The target is the RRM domain of rat RNA-binding protein 44.

Target sequence: FLIHVGGLCPSVSEADLRSHFQKYQVSEISIYDSNTNYRYASLACAKNSNAKMAVKEMNGVEINGKSVNVRLVKI

Starting binder: MRAIKRIIKKILKELAKNKPKKTLRLAKKLVKLGKKEGFSKQQISRHKEFVKLVKKYRKGGKFSKKQQRKLRMMAQHLLIVVEDMINMQ

In silico complex, binder last:
């Protein structure tokens, strides 16, 4: 299962994301810039229940002062 | 940006119908339009990765179920990115 985390502040590191999402047992974290103004990440998660909980609990939470958009990438 | 969203939705539709030729044609159009819309080199590379994988899987004829799942997951993530960019205007 893949978790999308969008709207990241440019200062957000992989370590920051791992710290905030550790509860959900995420594995691979990849950070991307789609243009100069939009940064997002993909987080791998083995369990659907953990991925759903991450979306419910982390959507709209501030990371480094900026609210993130957390969505589940459906298979 | 809305044109890119529309193309990705068409890709998902043609994937569901298991239409590899149409899927490849639309995937190539996505790369071209993404460059026009000013996506980063990194994001264009992700669009190109999708094209390469569609080309690879198409060599076997119709996509297998595993191939369709992989391609659908990649396309759905590309759609989420574009939706976020539209909503952040």
């Amino acid at each position: 299962f893949l978790i999308h985390v969008g709207g990241l502040c440019p200062s957000v590191s992989e370590a920051d994301l791992r710290s905030h999402f550790q509860k959900y047992q995420v594995s691979e974290i990849s950070i991307y810039d789609s243009n100069t103004n939009y940064r997002y990440a993909s987080l791998a998660c083995a369990k659907n229940s953990n991925a759903k909980m991450a979306v419910k609990e982390m959507n709209g939470v501030e990371i480094n002062g900026k609210s993130v958009n957390v969505r589940l990438v459906k298979i | 940006m809305r044109a890119i969203k529309r193309i990705i939705k068409k890709i998902l539709k043609e994937l569901a119908k298991n239409k590899p030729k149409k899927t490849l044609r639309l995937a190539k159009k996505l790369v071209k339009l993404g460059k026009k819309e000013g996506f980063s080199k990194q994001q264009i590379s992700r669009h190109k990765e999708f094209v390469k994988l569609v080309k690879k899987y198409r060599k076997g004829g119709k996509f297998s179920k595993k191939q369709q799942r992989k391609l659908r997951m990649m396309a759905q993530h590309l759609l989420i990115v574009v939706e976020d960019m539209i909503n952040m205007q």

All structures and binding effects here are computed predictions that would need confirming by experiment.

## Candidate 1

Q: The binder's Arg46 rests on target Tyr32, its Glu83 forms a salt bridge with target Arg71, and its Met88 touches target Gly7 and Tyr38. What happens with histidine in place of Arg46, phenylalanine in place of Glu83 and leucine in place of Met88?

A: The candidate ranks worse than the start. His46 lies against target Tyr40, while Phe83 and Leu88 find no steady partner. The binder shifts, and its Ser40 loses its hydrogen bonds to the target backbone. Those losses and the missing salt bridge may outweigh new contacts from binder Glu49.

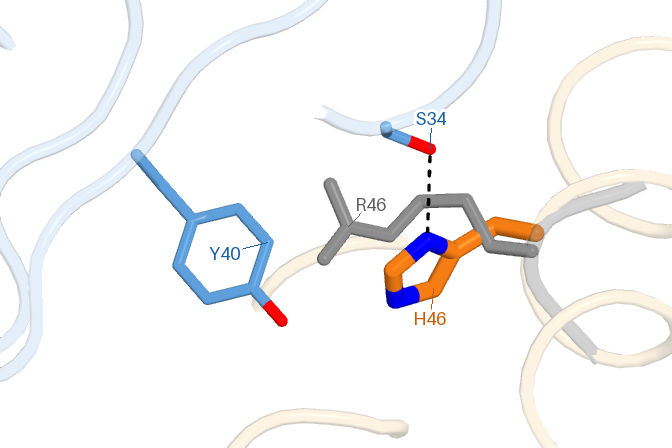
Histidine in place of Arg46 near target Ser34 and Tyr40, with the old binder overlaid on the new pose, the old side chain gray, the new one orange and target residues blue. Each close-up shows one of several predicted models, with close polar atoms joined by dashes; the text follows the consensus of the predictions, so the two can differ.

## Candidate 2

Q: Binder Gln76 only grazes target Val73 and Lys74. What comes of methionine in place of Gln76, with leucine in place of Arg46, the neighbor of target Tyr32?

A: Predicted binding is essentially unchanged, so the start remains the running best. Leu46 still covers Tyr32, and Met76 remains peripheral. Contact with this ring apparently needs no positive charge.

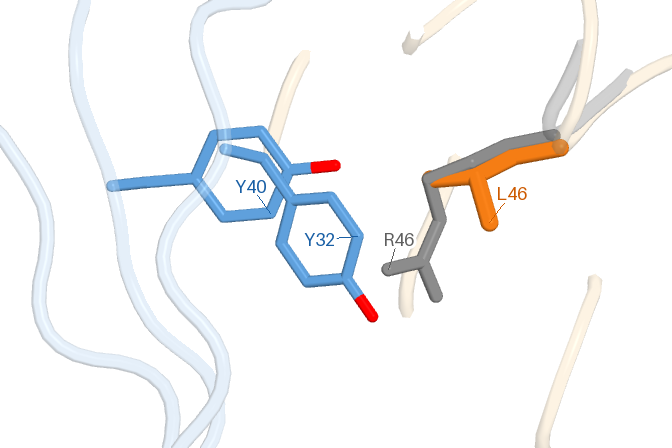
Leucine in place of Arg46, with target Tyr32 and Tyr40.

## Candidate 3

Q: In the binder's third helix, Gln42 hydrogen-bonds to the backbone of target Ile31 and Asp33 and leans on Tyr32. Gln43 touches target Ser34 and hydrogen-bonds to Tyr40. How does lysine in place of each fare, with leucine in place of Glu83, the partner of target Arg71?

A: This is predicted to weaken binding greatly. No reliable pose emerges, so the new contacts are unknown. Removing two amides and a salt bridge together may cost too many polar contacts.

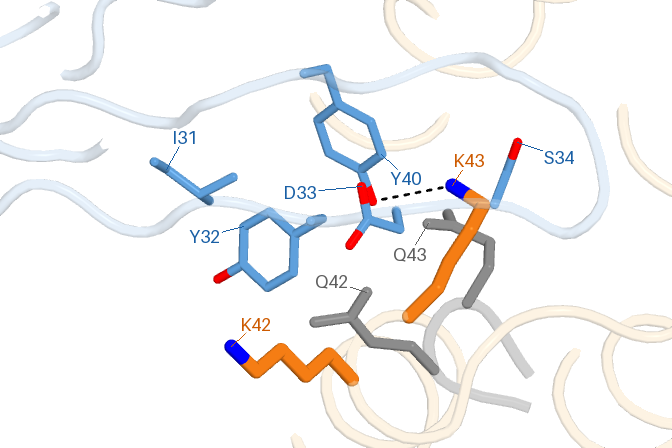
Lysines in place of Gln42 and Gln43, with target Ile31 to Ser34 and Tyr40.

## Candidate 4

Q: Binder Gln42 and Arg46 both touch target Tyr32. What follows from alanine in place of Gln42 and tyrosine in place of Arg46?

A: The pair ranks far worse. Neither new residue holds a steady contact, and binder His77 loses target Tyr40 and Ser42. Alanine cannot replace glutamine's side-chain hydrogen bonds, a plausible cause, though tyrosine may contribute.

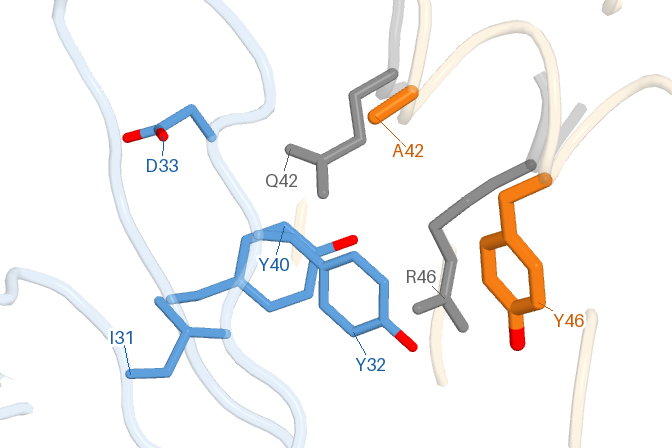
Alanine in place of Gln42 and tyrosine in place of Arg46, with target Ile31 to Asp33 and Tyr40.

## Candidate 5

Q: Binder Phe39 brushes target Ser34, Gln42 bonds to the target backbone, and Gln76 skims target Val73 and Lys74. What about arginine in place of Phe39, phenylalanine in place of Gln42 and methionine in place of Gln76?

A: A large reduction in affinity is expected, and the pose is too uncertain to interpret. Met76 was tolerated earlier, which points toward the other two substitutions.

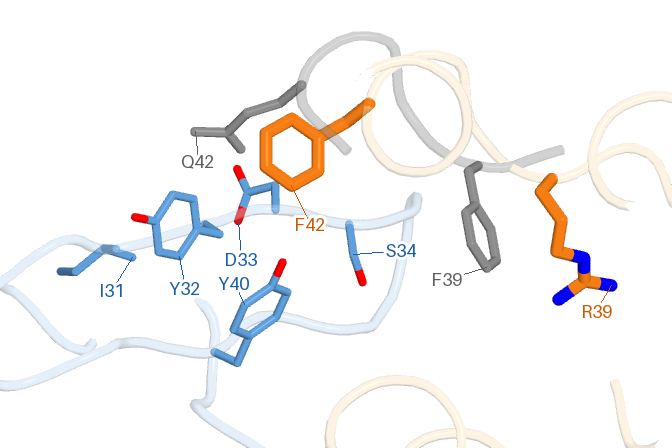
Phenylalanine in place of Gln42 and arginine in place of Phe39, with target Ile31 to Ser34 and Tyr40.

## Candidate 6

Q: In the binder's fourth helix, Asp84 hydrogen-bonds to target His4, Tyr38 and Asn69, while Met85 lies against target Ser34, Asn35 and Tyr38. What is the effect of glutamate in place of Asp84 and phenylalanine in place of Met85?

A: Together they are expected to hurt badly. Glu84 keeps all three hydrogen bonds, but Phe85 touches only Asn35, and binder Val81 loses Tyr38. The rigid ring probably fits less well than flexible methionine.

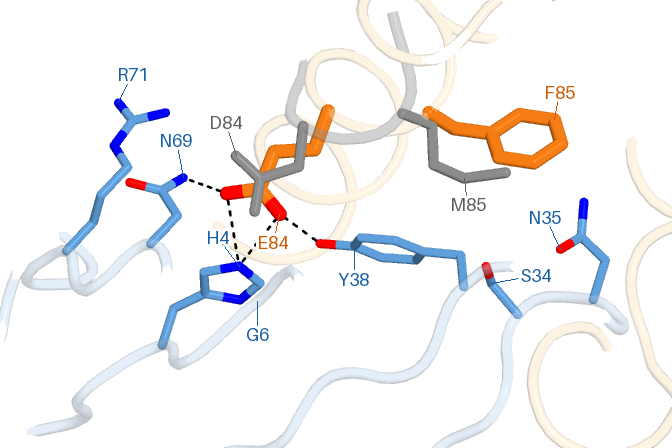
Glutamate in place of Asp84 and phenylalanine in place of Met85, with target residues including His4, Asn35, Tyr38 and Asn69.

## Candidate 7

Q: Binder Phe39 and Met85 both approach target Ser34, with Met85 also reaching Asn35 and Tyr38. How do histidine in place of Phe39 and arginine in place of Met85 compare?

A: They rank far worse than the running best. His39 stays marginal. Arg85 hydrogen-bonds to Ser34 and touches Tyr38, but loses Asn35, and binder Val81 again parts from Tyr38. The new bond seemingly cannot replace methionine's fit.

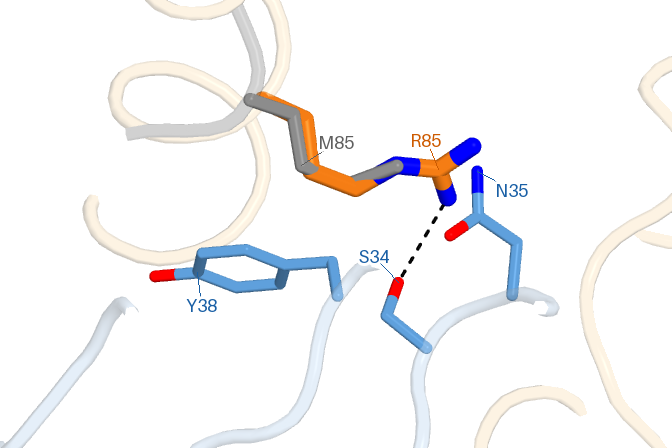
Arginine in place of Met85, with target Ser34, Asn35 and Tyr38.

## Candidate 8

Q: Binder His47 and Leu78 have no steady target contact, whereas Asp84 bonds to target His4, Tyr38 and Asn69. What results from tyrosine in place of His47, phenylalanine in place of Leu78 and glutamate in place of Asp84?

A: The combination is predicted to strengthen binding and becomes the running best. Glu84 preserves the hydrogen bonds, and its longer chain adds packing against His4 and Asn69. Binder Met73 gains target Leu2 and Ile75. Tyr47 and Phe78 make no steady target contact but might stabilize the binder, so credit cannot be assigned. The result also implicates Phe85 in candidate 6.

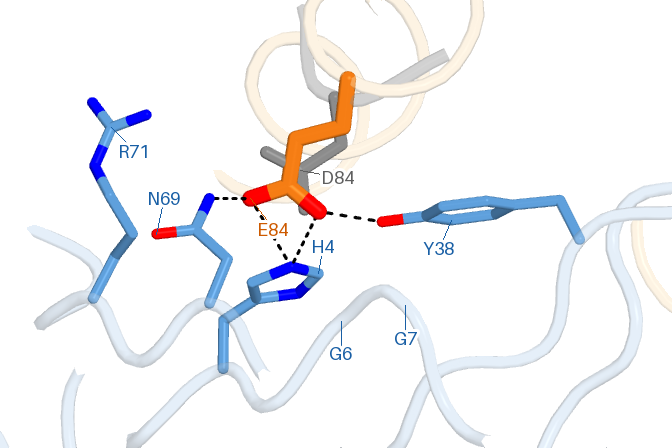
Glutamate in place of Asp84, with target residues including His4, Tyr38 and Asn69.

## Candidate 9

Q: Binder Ser40, in a loop, hydrogen-bonds to the backbone of target Asp33 and Ser34. Arg46 now bonds to target Tyr40 as well as touching Tyr32. What do proline in place of Ser40 and tyrosine in place of Arg46 do?

A: Predicted binding weakens sharply. Pro40 touches Asp33 and Ser34 without bonding, Tyr46 keeps only Tyr32, and binder Gln42 loses its bond to target Ile31. Proline lacks both a hydroxyl and a backbone NH, which likely undoes the loop's attachment.

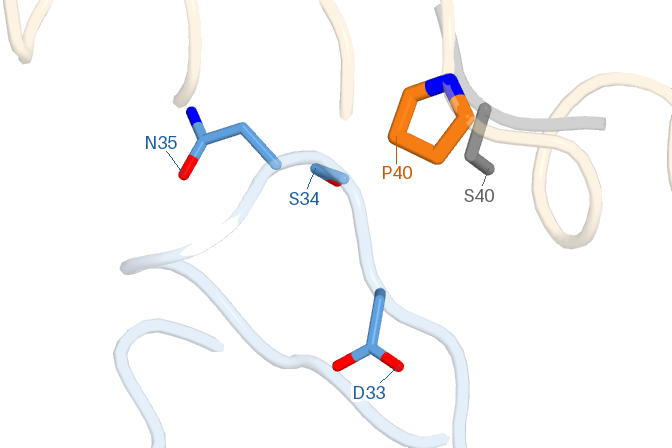
Proline in place of Ser40, with target Asp33, Ser34 and Asn35.

## Candidate 10

Q: Binder Phe39 is at the fringe of target Ser34, and Arg46 contacts target Tyr32 and Tyr40. How does leucine in place of both perform?

A: It ranks better, and both leucines carry forward. Leu39 hardly meets Ser34, while Leu46 keeps Tyr32 and gives up the Tyr40 bond. The contacts do not explain the gain. Leu46 was neutral in candidate 2, so Leu39 or the changed background may matter.

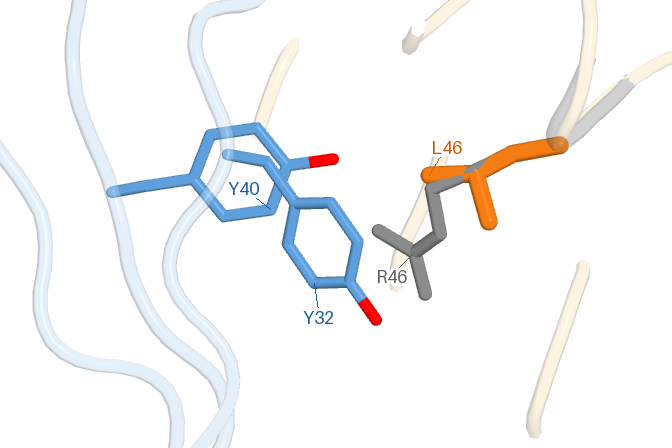
Leucine in place of Arg46, beside target Tyr32 and Tyr40.

## Candidate 11

Q: Binder Ser40 bonds to target Asp33 and Ser34, Arg72 touches target Ile75, and Met85 spans target Ser34, Asn35 and Tyr38. What happens with asparagine in place of Ser40, lysine in place of Arg72 and valine in place of Met85?

A: These substitutions are expected to reduce affinity. Lys72 retains Ile75, but Asn40 bonds only to Asp33. Val85 scarcely reaches the target, and binder Val81 loses Tyr38. A poorer loop fit and valine's short reach could both contribute.

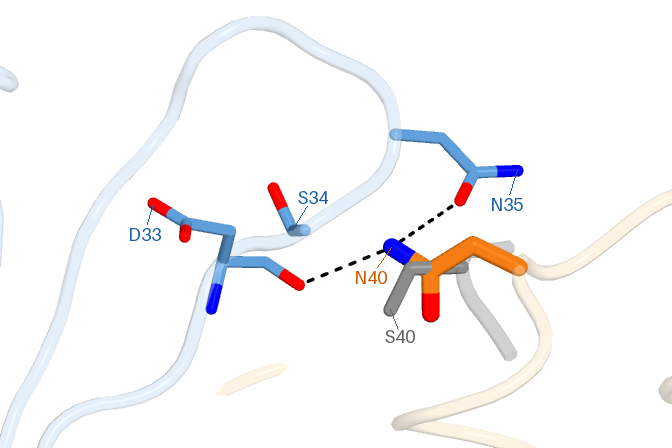
Asparagine in place of Ser40, with target Asp33, Ser34 and Asn35.

## Candidate 12

Q: Binder His77 sits on the target's sheet among Leu2, His4, Tyr40, Ser42 and Val73, hydrogen-bonding to His4. Binder Lys29 has no steady target contact. What about leucine in place of His77 and arginine in place of Lys29?

A: The candidate ranks worse. Leu77 touches only His4 and Val73, binder Ile80 loses Val73, and Arg29 remains uninvolved. Histidine's flat, polar ring probably suits this partly polar surface better.

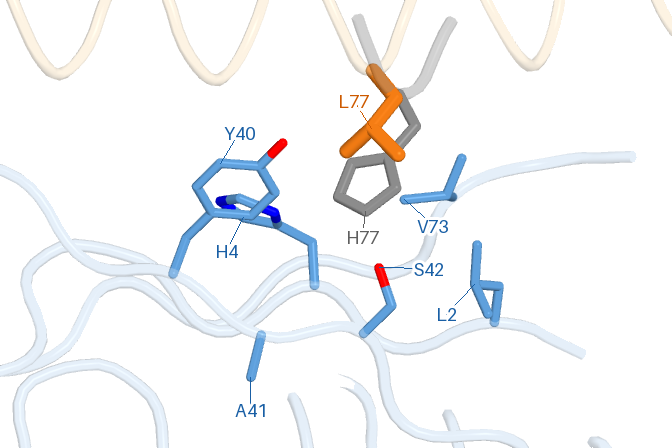
Leucine in place of His77, with target residues including Leu2, His4, Tyr40 and Val73.

## Candidate 13

Q: Binder Gln42 bonds to target Asp33 and shares Tyr32 with Leu46, while Met73 grazes target Leu2 and Val73 to Ile75. What follows from lysine in place of Gln42, tyrosine in place of Leu46 and valine in place of Met73?

A: They are predicted to weaken binding severely. Tyr46 keeps Tyr32 and bonds to the Asp33 backbone, and the new valine meets Leu2. However, Lys42 merely touches Asp33, and binder Ser40 loses its bonds to the target backbone. Disruption of that anchor is the likely cost.

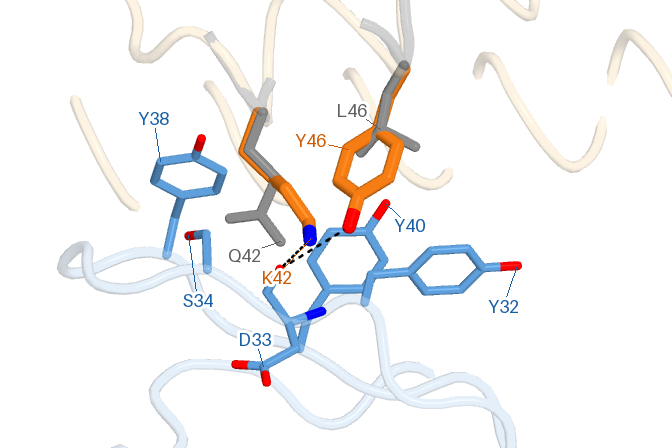
Lysine in place of Gln42 and tyrosine in place of Leu46 near target Tyr32 to Ser34, with the old binder overlaid on the new pose.

## Candidate 14

Q: Binder Gln42 holds target Tyr32 and Asp33, His77 covers the sheet around target His4, and Ile80 touches target His4, Arg71 and Val73. How do methionine in place of Gln42, glutamine in place of His77 and asparagine in place of Ile80 fare?

A: This set ranks far worse. Met42 keeps Tyr32 without the backbone bond. Gln77 bonds to target Ser42 but otherwise retains only Val73, and Asn80 retains only His4. Thinner contact in both helices probably adds up.

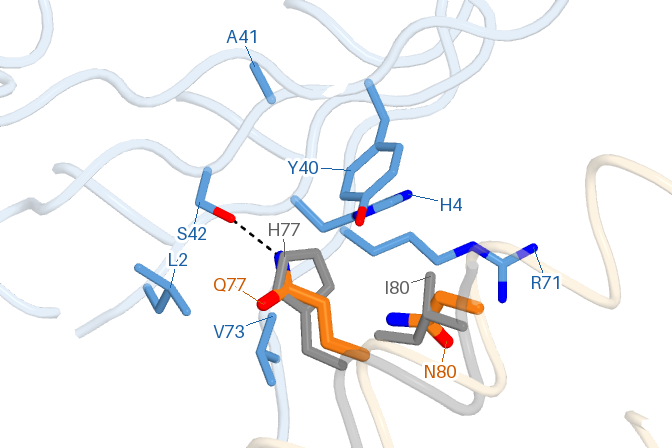
Glutamine in place of His77 and asparagine in place of Ile80, with target residues including His4, Ser42, Arg71 and Val73.

## Candidate 15

Q: Binder Arg72 leans on target Ile75, and His77 bonds to target His4 amid its other sheet contacts. What comes of methionine in place of Arg72 and leucine in place of His77?

A: The pair is expected to hurt. Met72 has no steady partner, and Leu77 keeps only target Val73. As in candidate 12, losing histidine's broad contact is the likely explanation.

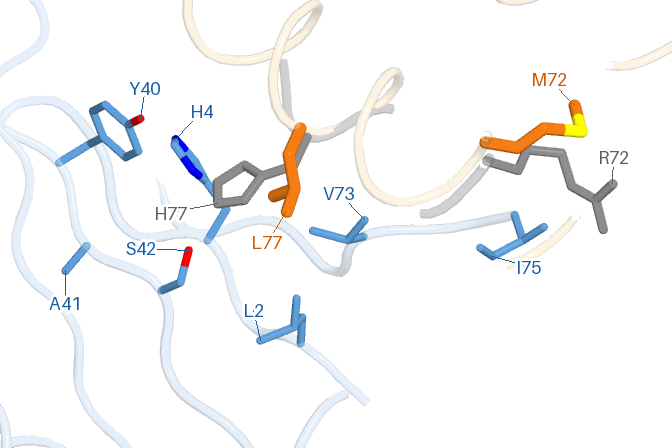
Leucine in place of His77 and methionine in place of Arg72, with target residues including His4, Val73 and Ile75.

## Candidate 16

Q: Binder Ser40 and Gln42 both bond to the backbone of target Asp33, and also touch Ser34 and Tyr32, respectively. What is the effect of asparagine in place of Ser40 and tryptophan in place of Gln42?

A: Predicted affinity falls steeply. Asn40 keeps bonds to Asp33 and Ser34, but Trp42 loses Tyr32 and only skims Asp33. The bulky ring seems unable to do glutamine's job, although asparagine may share the blame.

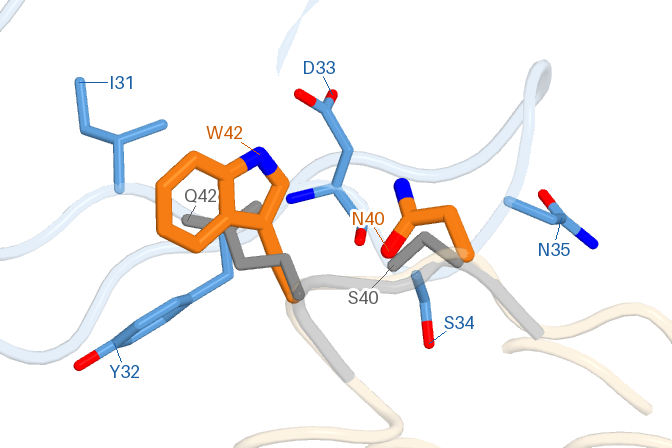
Asparagine in place of Ser40 and tryptophan in place of Gln42, with target Ile31 to Asn35.

## Candidate 17

Q: Binder Arg58 makes no steady target contact, and Arg72 touches target Ile75. What results from alanine in place of Arg58 and methionine in place of Arg72?

A: The pair is expected to enhance affinity and becomes the running best. Met72 rests on Ile75, and binder Met73 and Gln76 now pack against target Val73. Nonpolar methionine plausibly suits this hydrophobic patch when His77 is present. Ala58 stays out of contact but could help indirectly.

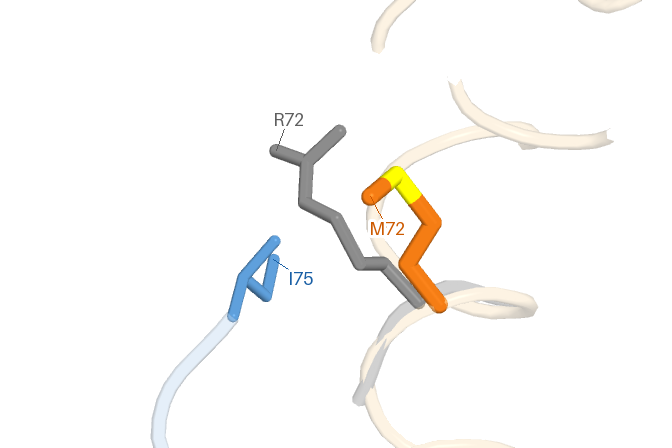
Methionine in place of Arg72, with target Ile75.

## What the target wants

Candidate 17 is the overall best. It ranks far better than the start, with a confidently predicted interface, and carries Leu39, Leu46, Tyr47, Ala58, Met72, Phe78 and Glu84.

Final binder: MRAIKRIIKKILKELAKNKPKKTLRLAKKLVKLGKKEGLSKQQISLYKEFVKLVKKYAKGGKFSKKQQRKLMMMAQHFLIVVEEMINMQ

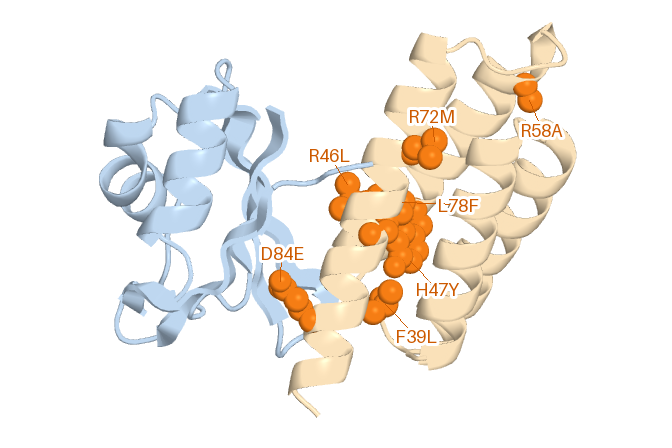
The final complex, with the target pale blue, the binder pale orange and side chains that differ from the start as orange spheres.

Along target Ile31 to Ser34, the predictions favor binder Ser40 and Gln42, whose hydroxyl and amide can bond to exposed backbone. Every candidate replacing Gln42 ranks far worse, though each carries other substitutions. Nearby, binder Gln43 bonds to target Tyr40, and leucine suffices at binder position 46 to cover target Tyr32.

Across the target's sheet, the predictions favor the binder's polar His77 ring and acidic Glu84, both bonding to target His4, with nonpolar Ile80 and Val81 between them. They also favor flexible Met85 against target Ser34, Asn35 and Tyr38, and nonpolar binder side chains such as Met72 and Met73 by target Val73 and Ile75.

The predictions argue against replacing binder Ser40, Gln42 or His77, and against aromatic, charged or short residues at position 85. Tyrosine at 46 and removal of the acid at 83 appear only in lower-ranked candidates, so both deserve caution, although neither was tested alone.